The surface that this binder covers on ferredoxin from Lactobacillales is built around a cysteine-rich loop and the short helix that follows it. Together they offer a strip of hydrophobic side chains and exposed backbone, bordered by charged and polar residues. The binder is a helical miniprotein of 93 residues that lays three of its helices against this patch.

Target sequence: MLCKIIPNKCIACGLCQIKAPNIFDYHDNGIVLFAKTAEEAITIPDDVPEDILEAYKACPTRAIILEK

Starting binder: PEPAERVFLKAISDYFAVVDKYVKKEEDVNNLSLDEMVEIVKGGVAYTLLDKGQNINPEEFLEAVVSEIRAMSREDAIKLAKMHYRKMKKIFN

Computed backbone of the complex, before any changes:
């Protein structure tokens, strides 16, 4: 399963990093990053970790995408 | 309905009202009420939306962010408010 970020949609609210601090980070301006890669997609288990799911649900602009 | 720019500018103004009165350094955020931290986060989000020129319903988006802050632990709310304070301070010195 693929977890993607769309920085252009991000409003720098910081909620995703709060929900999943080991997965998400942010630029100095608050725009979303992945903590461990410069890529805009990571592979995750098909059984989506709860913290990633909570970050996905909390994102006000849907800047986080979950794809099979 | 209020124009998006006015809603965002009001939220940014409310940010400065809290910061000018209560926050001389980042550690002062630890002592803020939840309502004061909400104003910091709303202002930081509103600035980003205004800066990006987003044409979205500002009340709906700000209310969604407020709802998330009010549901989180105090520790998490402080962490989030500190992030927005640092971001805004770097922009405005």
């Amino acid at each position: 399963m693929l977890c993607k970020i769309i920085p252009n949609k991000c409003i720098a609210c910081g909620l995703c990093q709060i929900k999943a601090p080991n997965i998400f980070d942010y630029h100095d301006n608050g725009i979303v990053l992945f903590a461990k890669t410069a890529e805009e997609a990571i592979t995750i288990p098909d059984d989506v970790p709860e913290d990633i799911l909570e970050a996905y649900k909390a994102c006000p602009t849907r800047a986080i995408i979950l794809e099979k | 309905p209020e124009p998006a720019e006015r809603v965002f500018l009001k939220a940014i103004s409310d940010y400065f009202a809290v910061v000018d009165k209560y926050v001389k350094k980042e550690e002062d955020v630890n002592n803020l009420s939840l309502d004061e931290m909400v104003e910091i986060v709303k202002g930081g989000v509103a600035y980003t939306l205004l800066d990006k020129g987003q044409n979205i319903n500002p009340e709906e988006f700000l209310e969604a962010v407020v709802s998330e802050i009010r549901a989180m632990s105090r520790e998490d709310a402080i962490k989030l408010a500190k992030m927005h304070y640092r971001k805004m301070k770097k922009i405005f010195n």

Nothing here has been measured in a binding experiment; the structures and outcomes are all computed predictions.

At the start, binder helix 3 rests on the target's Ile11 and Cys13, while helix 4 reaches target Leu15, Lys19, Ala58 and Thr61. Helix 5 runs from the target's Ile18 past Cys13 to a salt bridge with its Asp28. Each variant makes one substitution in the reference, meaning the best design so far, and is judged against it.

The first variant changes binder Leu80 to Ile, at a helix 5 position that sits against target Gly14 and Ile18. The score is essentially level, so the reference stays. Isoleucine keeps the Ile18 contact and trades Gly14 for target Leu15, which suggests that the site accepts either shape of aliphatic side chain.

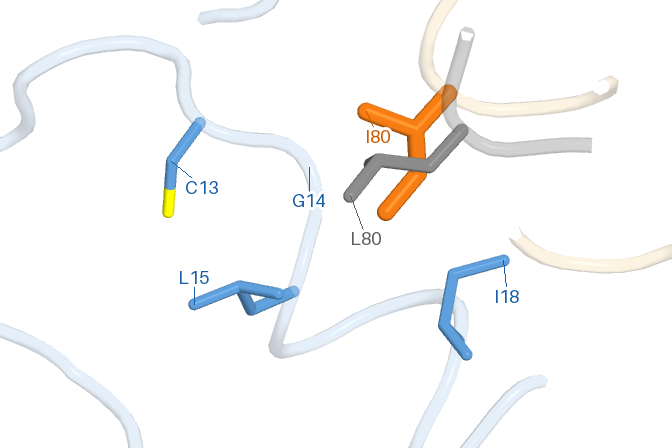
Leu80 to Ile, with the old side chain in gray, the new one in orange, and target Cys13, Gly14, Leu15 and Ile18 in blue. Dashes in these pictures mark polar contacts in a single prediction; the discussion ignores those that don't recur across predictions.

On binder helix 4, Glu68 to Lys reverses the charge of a residue that touches target Leu15 and Ala58 and forms a salt bridge with Lys19. By the score, the variant is neither superior nor inferior, and it is not kept. The salt bridge is gone, but lysine still lies along Leu15 and Ala58, reaches target Pro60 and hydrogen bonds to the Ala58 backbone. These additions may offset the loss.

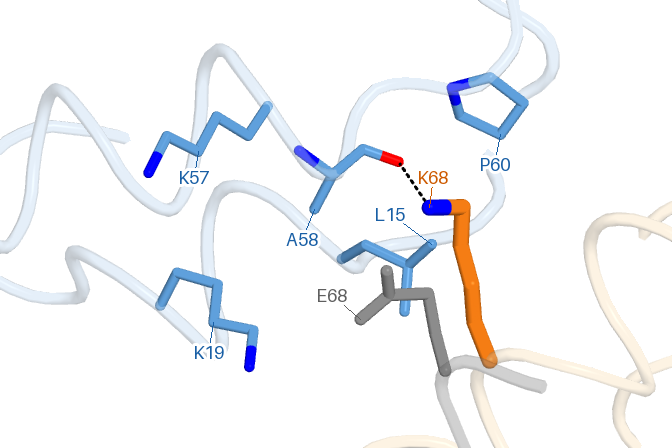
Glu68 to Lys beside target Leu15, Lys19, Ala58 and Pro60.

Leu49 to Val shortens a side chain on binder helix 3 that leans on target Ile11. The result is roughly a tie, leaving the reference unchanged. Valine still reaches Ile11. Binder Lys52 and Gln54 gain hydrogen bonds to the target backbone while binder Phe61 leaves target Thr61, a rearrangement with no apparent net benefit.

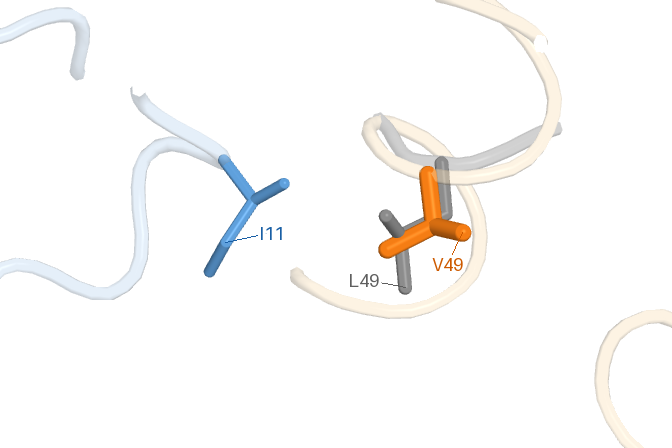
Leu49 to Val next to target Ile11.

Binder Leu49 to His puts a polar ring in place of the same contact with target Ile11. This variant is inferior by the score. Its placement on the target is too uncertain for contacts to be read, though histidine is plausibly a poor partner for a purely hydrocarbon side chain.

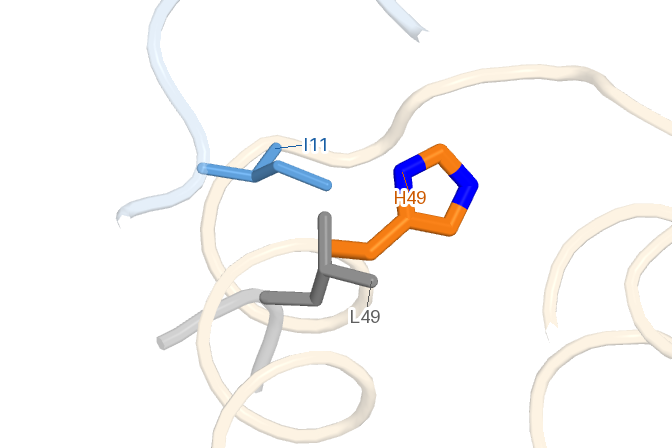
Leu49 to His, shown with target Ile11.

Back on binder helix 5, Leu80 to Ser swaps the leucine covering target Gly14 and Ile18 for a small polar residue. The score places it as inferior to the reference, and the prediction settles on no reliable binding arrangement. Since isoleucine is tolerated here, the likely problem is the loss of hydrophobic bulk.

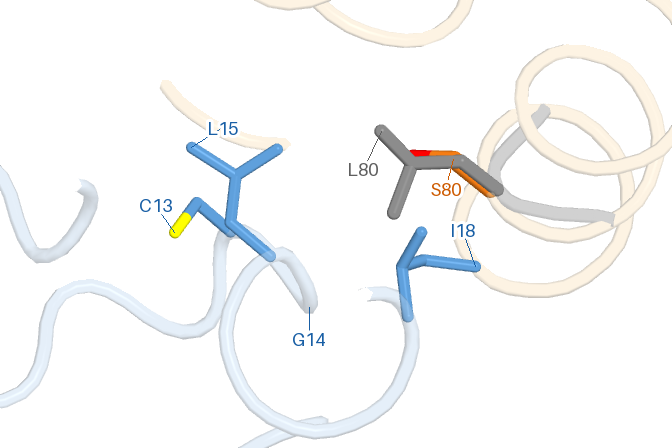
Leu80 to Ser, laid onto the reference's pose, with target Cys13, Gly14, Leu15 and Ile18.

Binder Leu49 to Ile keeps the size of the side chain facing target Ile11 but moves its branch point. It proves superior by the score and becomes the reference. The Ile11 contact remains, binder Thr48 now touches target Ala12, and binder Gln54 hydrogen bonds to the backbone of target Asn8. Isoleucine combines valine's branching with leucine's volume, which may seat the helix better than either does.

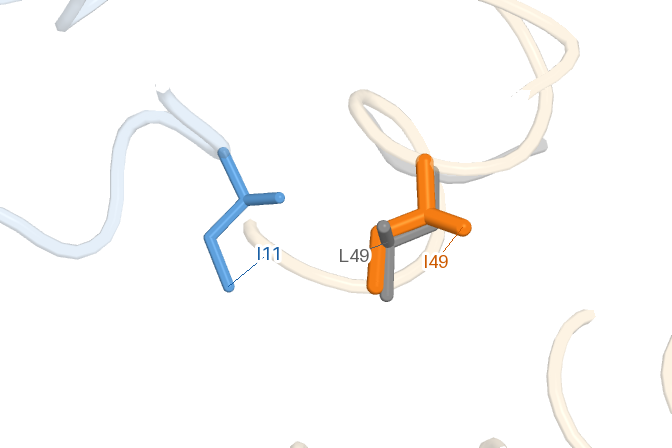
Leu49 to Ile alongside target Ile11.

With Ile49 in place, Gln54 to Met alters the binder loop after helix 3, replacing the amide that bonds to the backbone of target Asn8. The variant is far superior by the score and is carried forward. Methionine lies against target Lys9 and Ile11. Binder Lys52 also gains hydrogen bonds to the backbone of target Pro7 and Cys10, and binder Val65 meets target Cys13. A flexible, nonpolar side chain probably helps by extending the hydrophobic cover around Ile11.

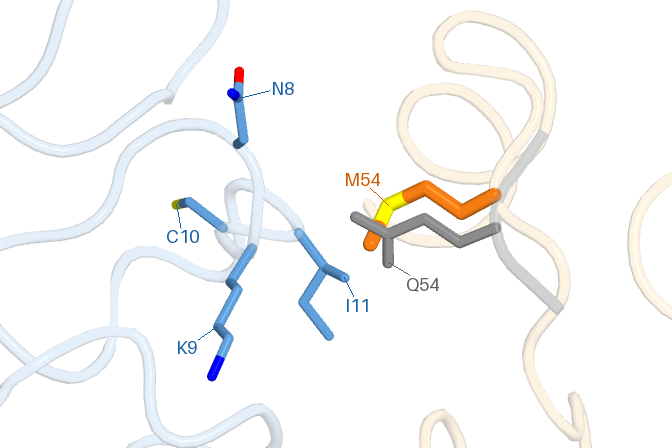
Gln54 to Met near target Asn8, Lys9, Cys10 and Ile11.

In this new reference, binder Glu68 touches target Leu15 and pairs with Lys19. Changing Glu68 to Val gives a design that is inferior by a wide margin. Valine keeps the Leu15 contact but cannot form the salt bridge, and binder Val65 and His84 no longer nestle against target Cys13. Given the earlier tolerance of lysine, the position seems to need a long side chain with a polar tip more than a particular charge.

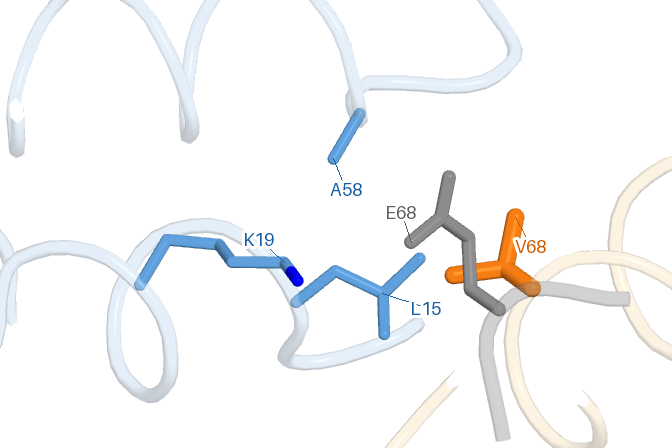
Glu68 to Val with target Leu15, Lys19 and Ala58.

Met54 to Arg brings a positive charge to the binder loop residue that covers target Lys9 and Ile11. By the score, arginine is inferior, so methionine stays. The new side chain touches Lys9 and bonds to its backbone but gives up Ile11, and binder Lys52 loses its hydrogen bonds to the target backbone. This supports the idea that nonpolar contact with Ile11 is what makes position 54 valuable.

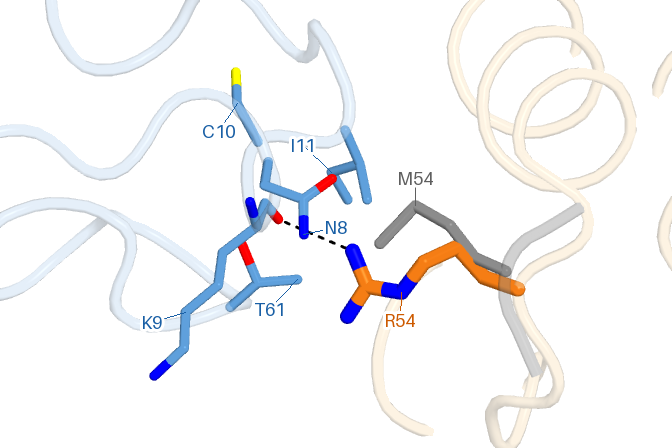
Met54 to Arg among target Asn8, Lys9, Cys10, Ile11 and Thr61.

Binder Lys79, on helix 5, hydrogen bonds to target Gln17 and stretches across Ile18. The substitution Lys79 to Asp comes out inferior to the reference. Aspartate only grazes Ile18 and makes no bond to Gln17, probably because it is too short for either job, although the reversed charge could also matter.

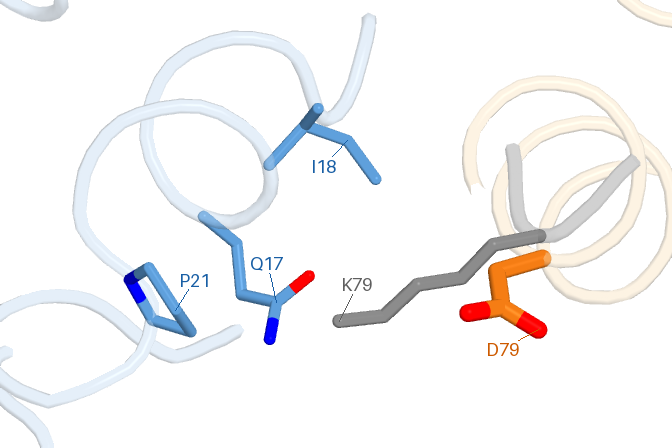
Lys79 to Asp beside target Gln17, Ile18 and Pro21.

Further along that binder helix, His84 to Val removes a ring that rests on target Cys13 and hydrogen bonds to its backbone. The score marks this variant as far inferior. Valine hardly reaches Cys13, and the contacts of binder Val65 with Cys13 and binder Lys79 with target Gln17 disappear too. Exposed backbone favors a hydrogen-bonding partner, which likely explains why a small hydrophobic group cannot stand in for histidine.

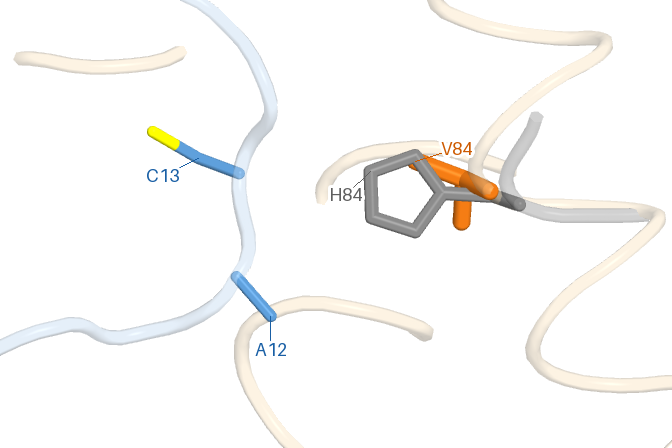
His84 to Val with target Ala12 and Cys13.

Glu68 to Phe puts an aromatic ring where the binder touches target Leu15 and makes its salt bridge to Lys19. The outcome is greatly inferior by the score. Phenylalanine contacts target Leu15 and Ala58, while binder Val65 parts from target Cys13. As with valine, nonpolar contact alone appears unable to replace the polar interaction.

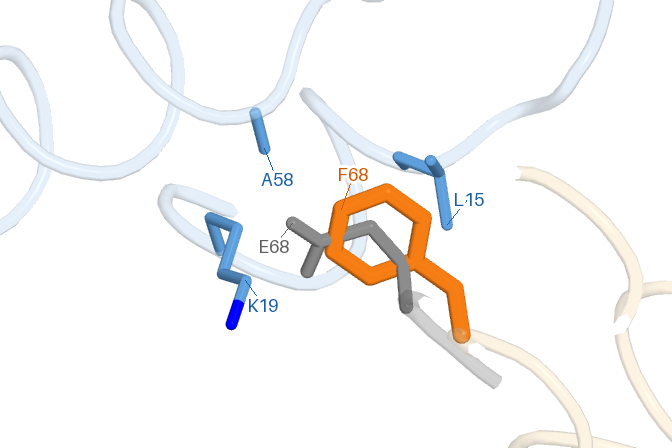
Glu68 to Phe near target Leu15, Lys19 and Ala58.

On binder helix 3, Val45 to Tyr enlarges a residue tucked against target Ile11 and Cys13. This design is far inferior to the reference. Tyrosine touches the same pair, but its neighbors shift: binder Thr48 and Phe61 gain interactions with Ile11 while losing target Ala12 and Thr61, respectively, and binder Val65 loses Cys13. The ring is probably too large to fit without disturbing the surrounding interface.

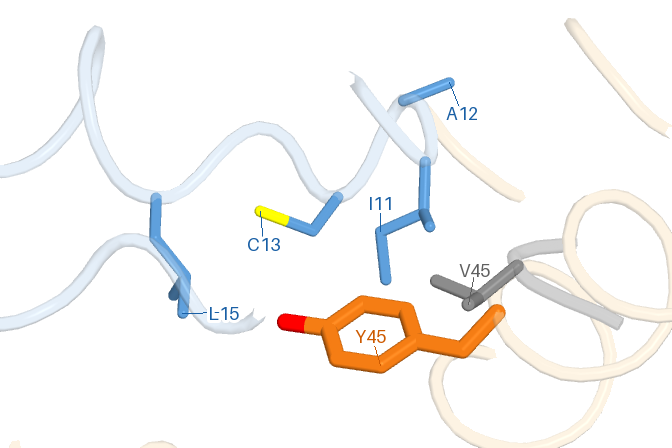
Val45 to Tyr with target Ile11, Ala12, Cys13 and Leu15.

Met83 to Phe stiffens a side chain on binder helix 5 that touches target Tyr26. By the score, the variant is inferior by a large margin. Yet phenylalanine keeps Tyr26 and adds target Ala12, Gly14 and Gly30, and binder Lys87 gains a bond to the Ala12 backbone. The cost may lie at binder Lys79, which loses both target Gln17 and Ile18. More contacts at one position need not mean a better interface.

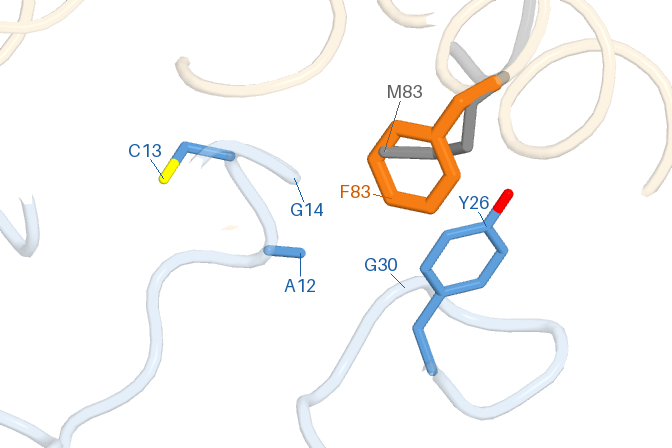
Met83 to Phe amid target Ala12, Cys13, Gly14, Tyr26 and Gly30.

Binder Phe61, on helix 4, lies against the target's Pro60 and Thr61. Changing Phe61 to Thr yields a superior score, and this variant takes over as the reference. The threonine only brushes target Ile11 and Pro60, and binder Val65 loses its contact with target Cys13. The contacts do not explain the gain; relief from crowding is one possibility.

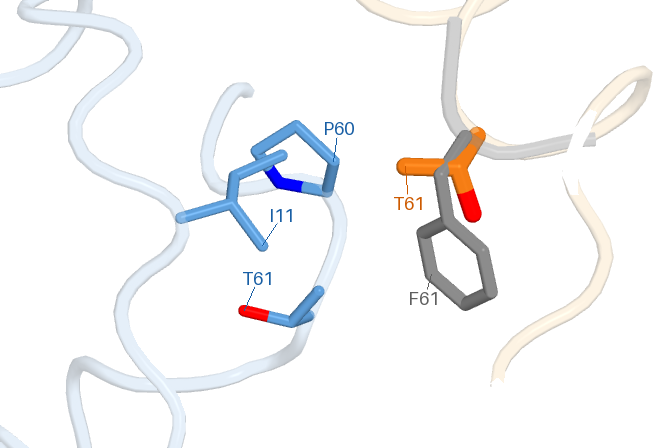
Binder Phe61 to Thr beside the target's Ile11, Pro60 and Thr61.

Ile56 to Val trims a binder loop residue that makes only glancing contact with target Ile11 and Thr61. The score is about unchanged, and isoleucine is retained. Valine just skims target Thr61, and the gains and losses elsewhere seem to balance, as might be expected for a position on the rim.

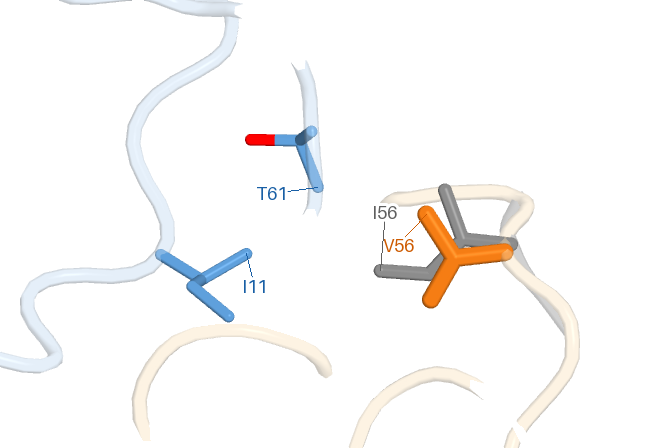
Ile56 to Val near target Ile11 and Thr61.

The best design of the series therefore carries Leu49 to Ile, Gln54 to Met and Phe61 to Thr. It is far superior to the start by the score, and its interface is predicted with confidence.

Final binder: PEPAERVFLKAISDYFAVVDKYVKKEEDVNNLSLDEMVEIVKGGVAYTILDKGMNINPEETLEAVVSEIRAMSREDAIKLAKMHYRKMKKIFN

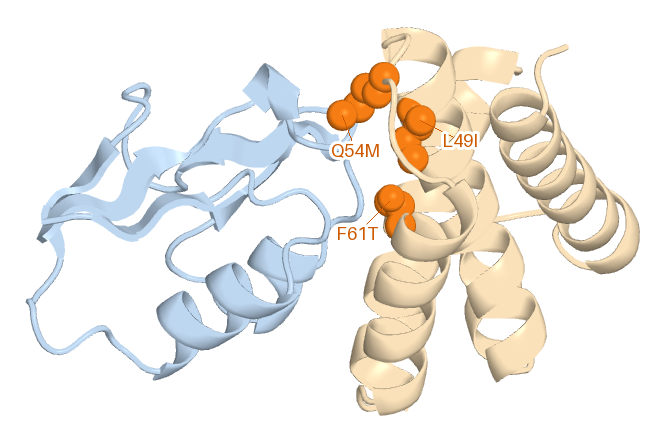
The whole final complex, with the target in pale blue, the binder in pale orange and the side chains that differ from the start as orange spheres.

Against this target, the predictions favor a snug, largely nonpolar cover for target Ile11, built from binder Val45, Thr48, Ile49 and Met54, with binder Lys52 bonding to the nearby backbone. On binder helix 5, they favor histidine at 84 for the backbone around target Cys13, leucine or isoleucine at 80, flexible methionine at 83, and a long lysine at 79 for target Gln17 and Ile18. On helix 4, position 68 does best with a long, charged side chain that can both lie on target Leu15 and make a polar bond, while position 61 does better with threonine than with phenylalanine.

The changes to avoid in the binder, by the same predictions, are bulky aromatics at 45 and 83, polar residues at 49, 54 and 80, purely hydrophobic ones at 68 and 84, and a short acidic one at 79.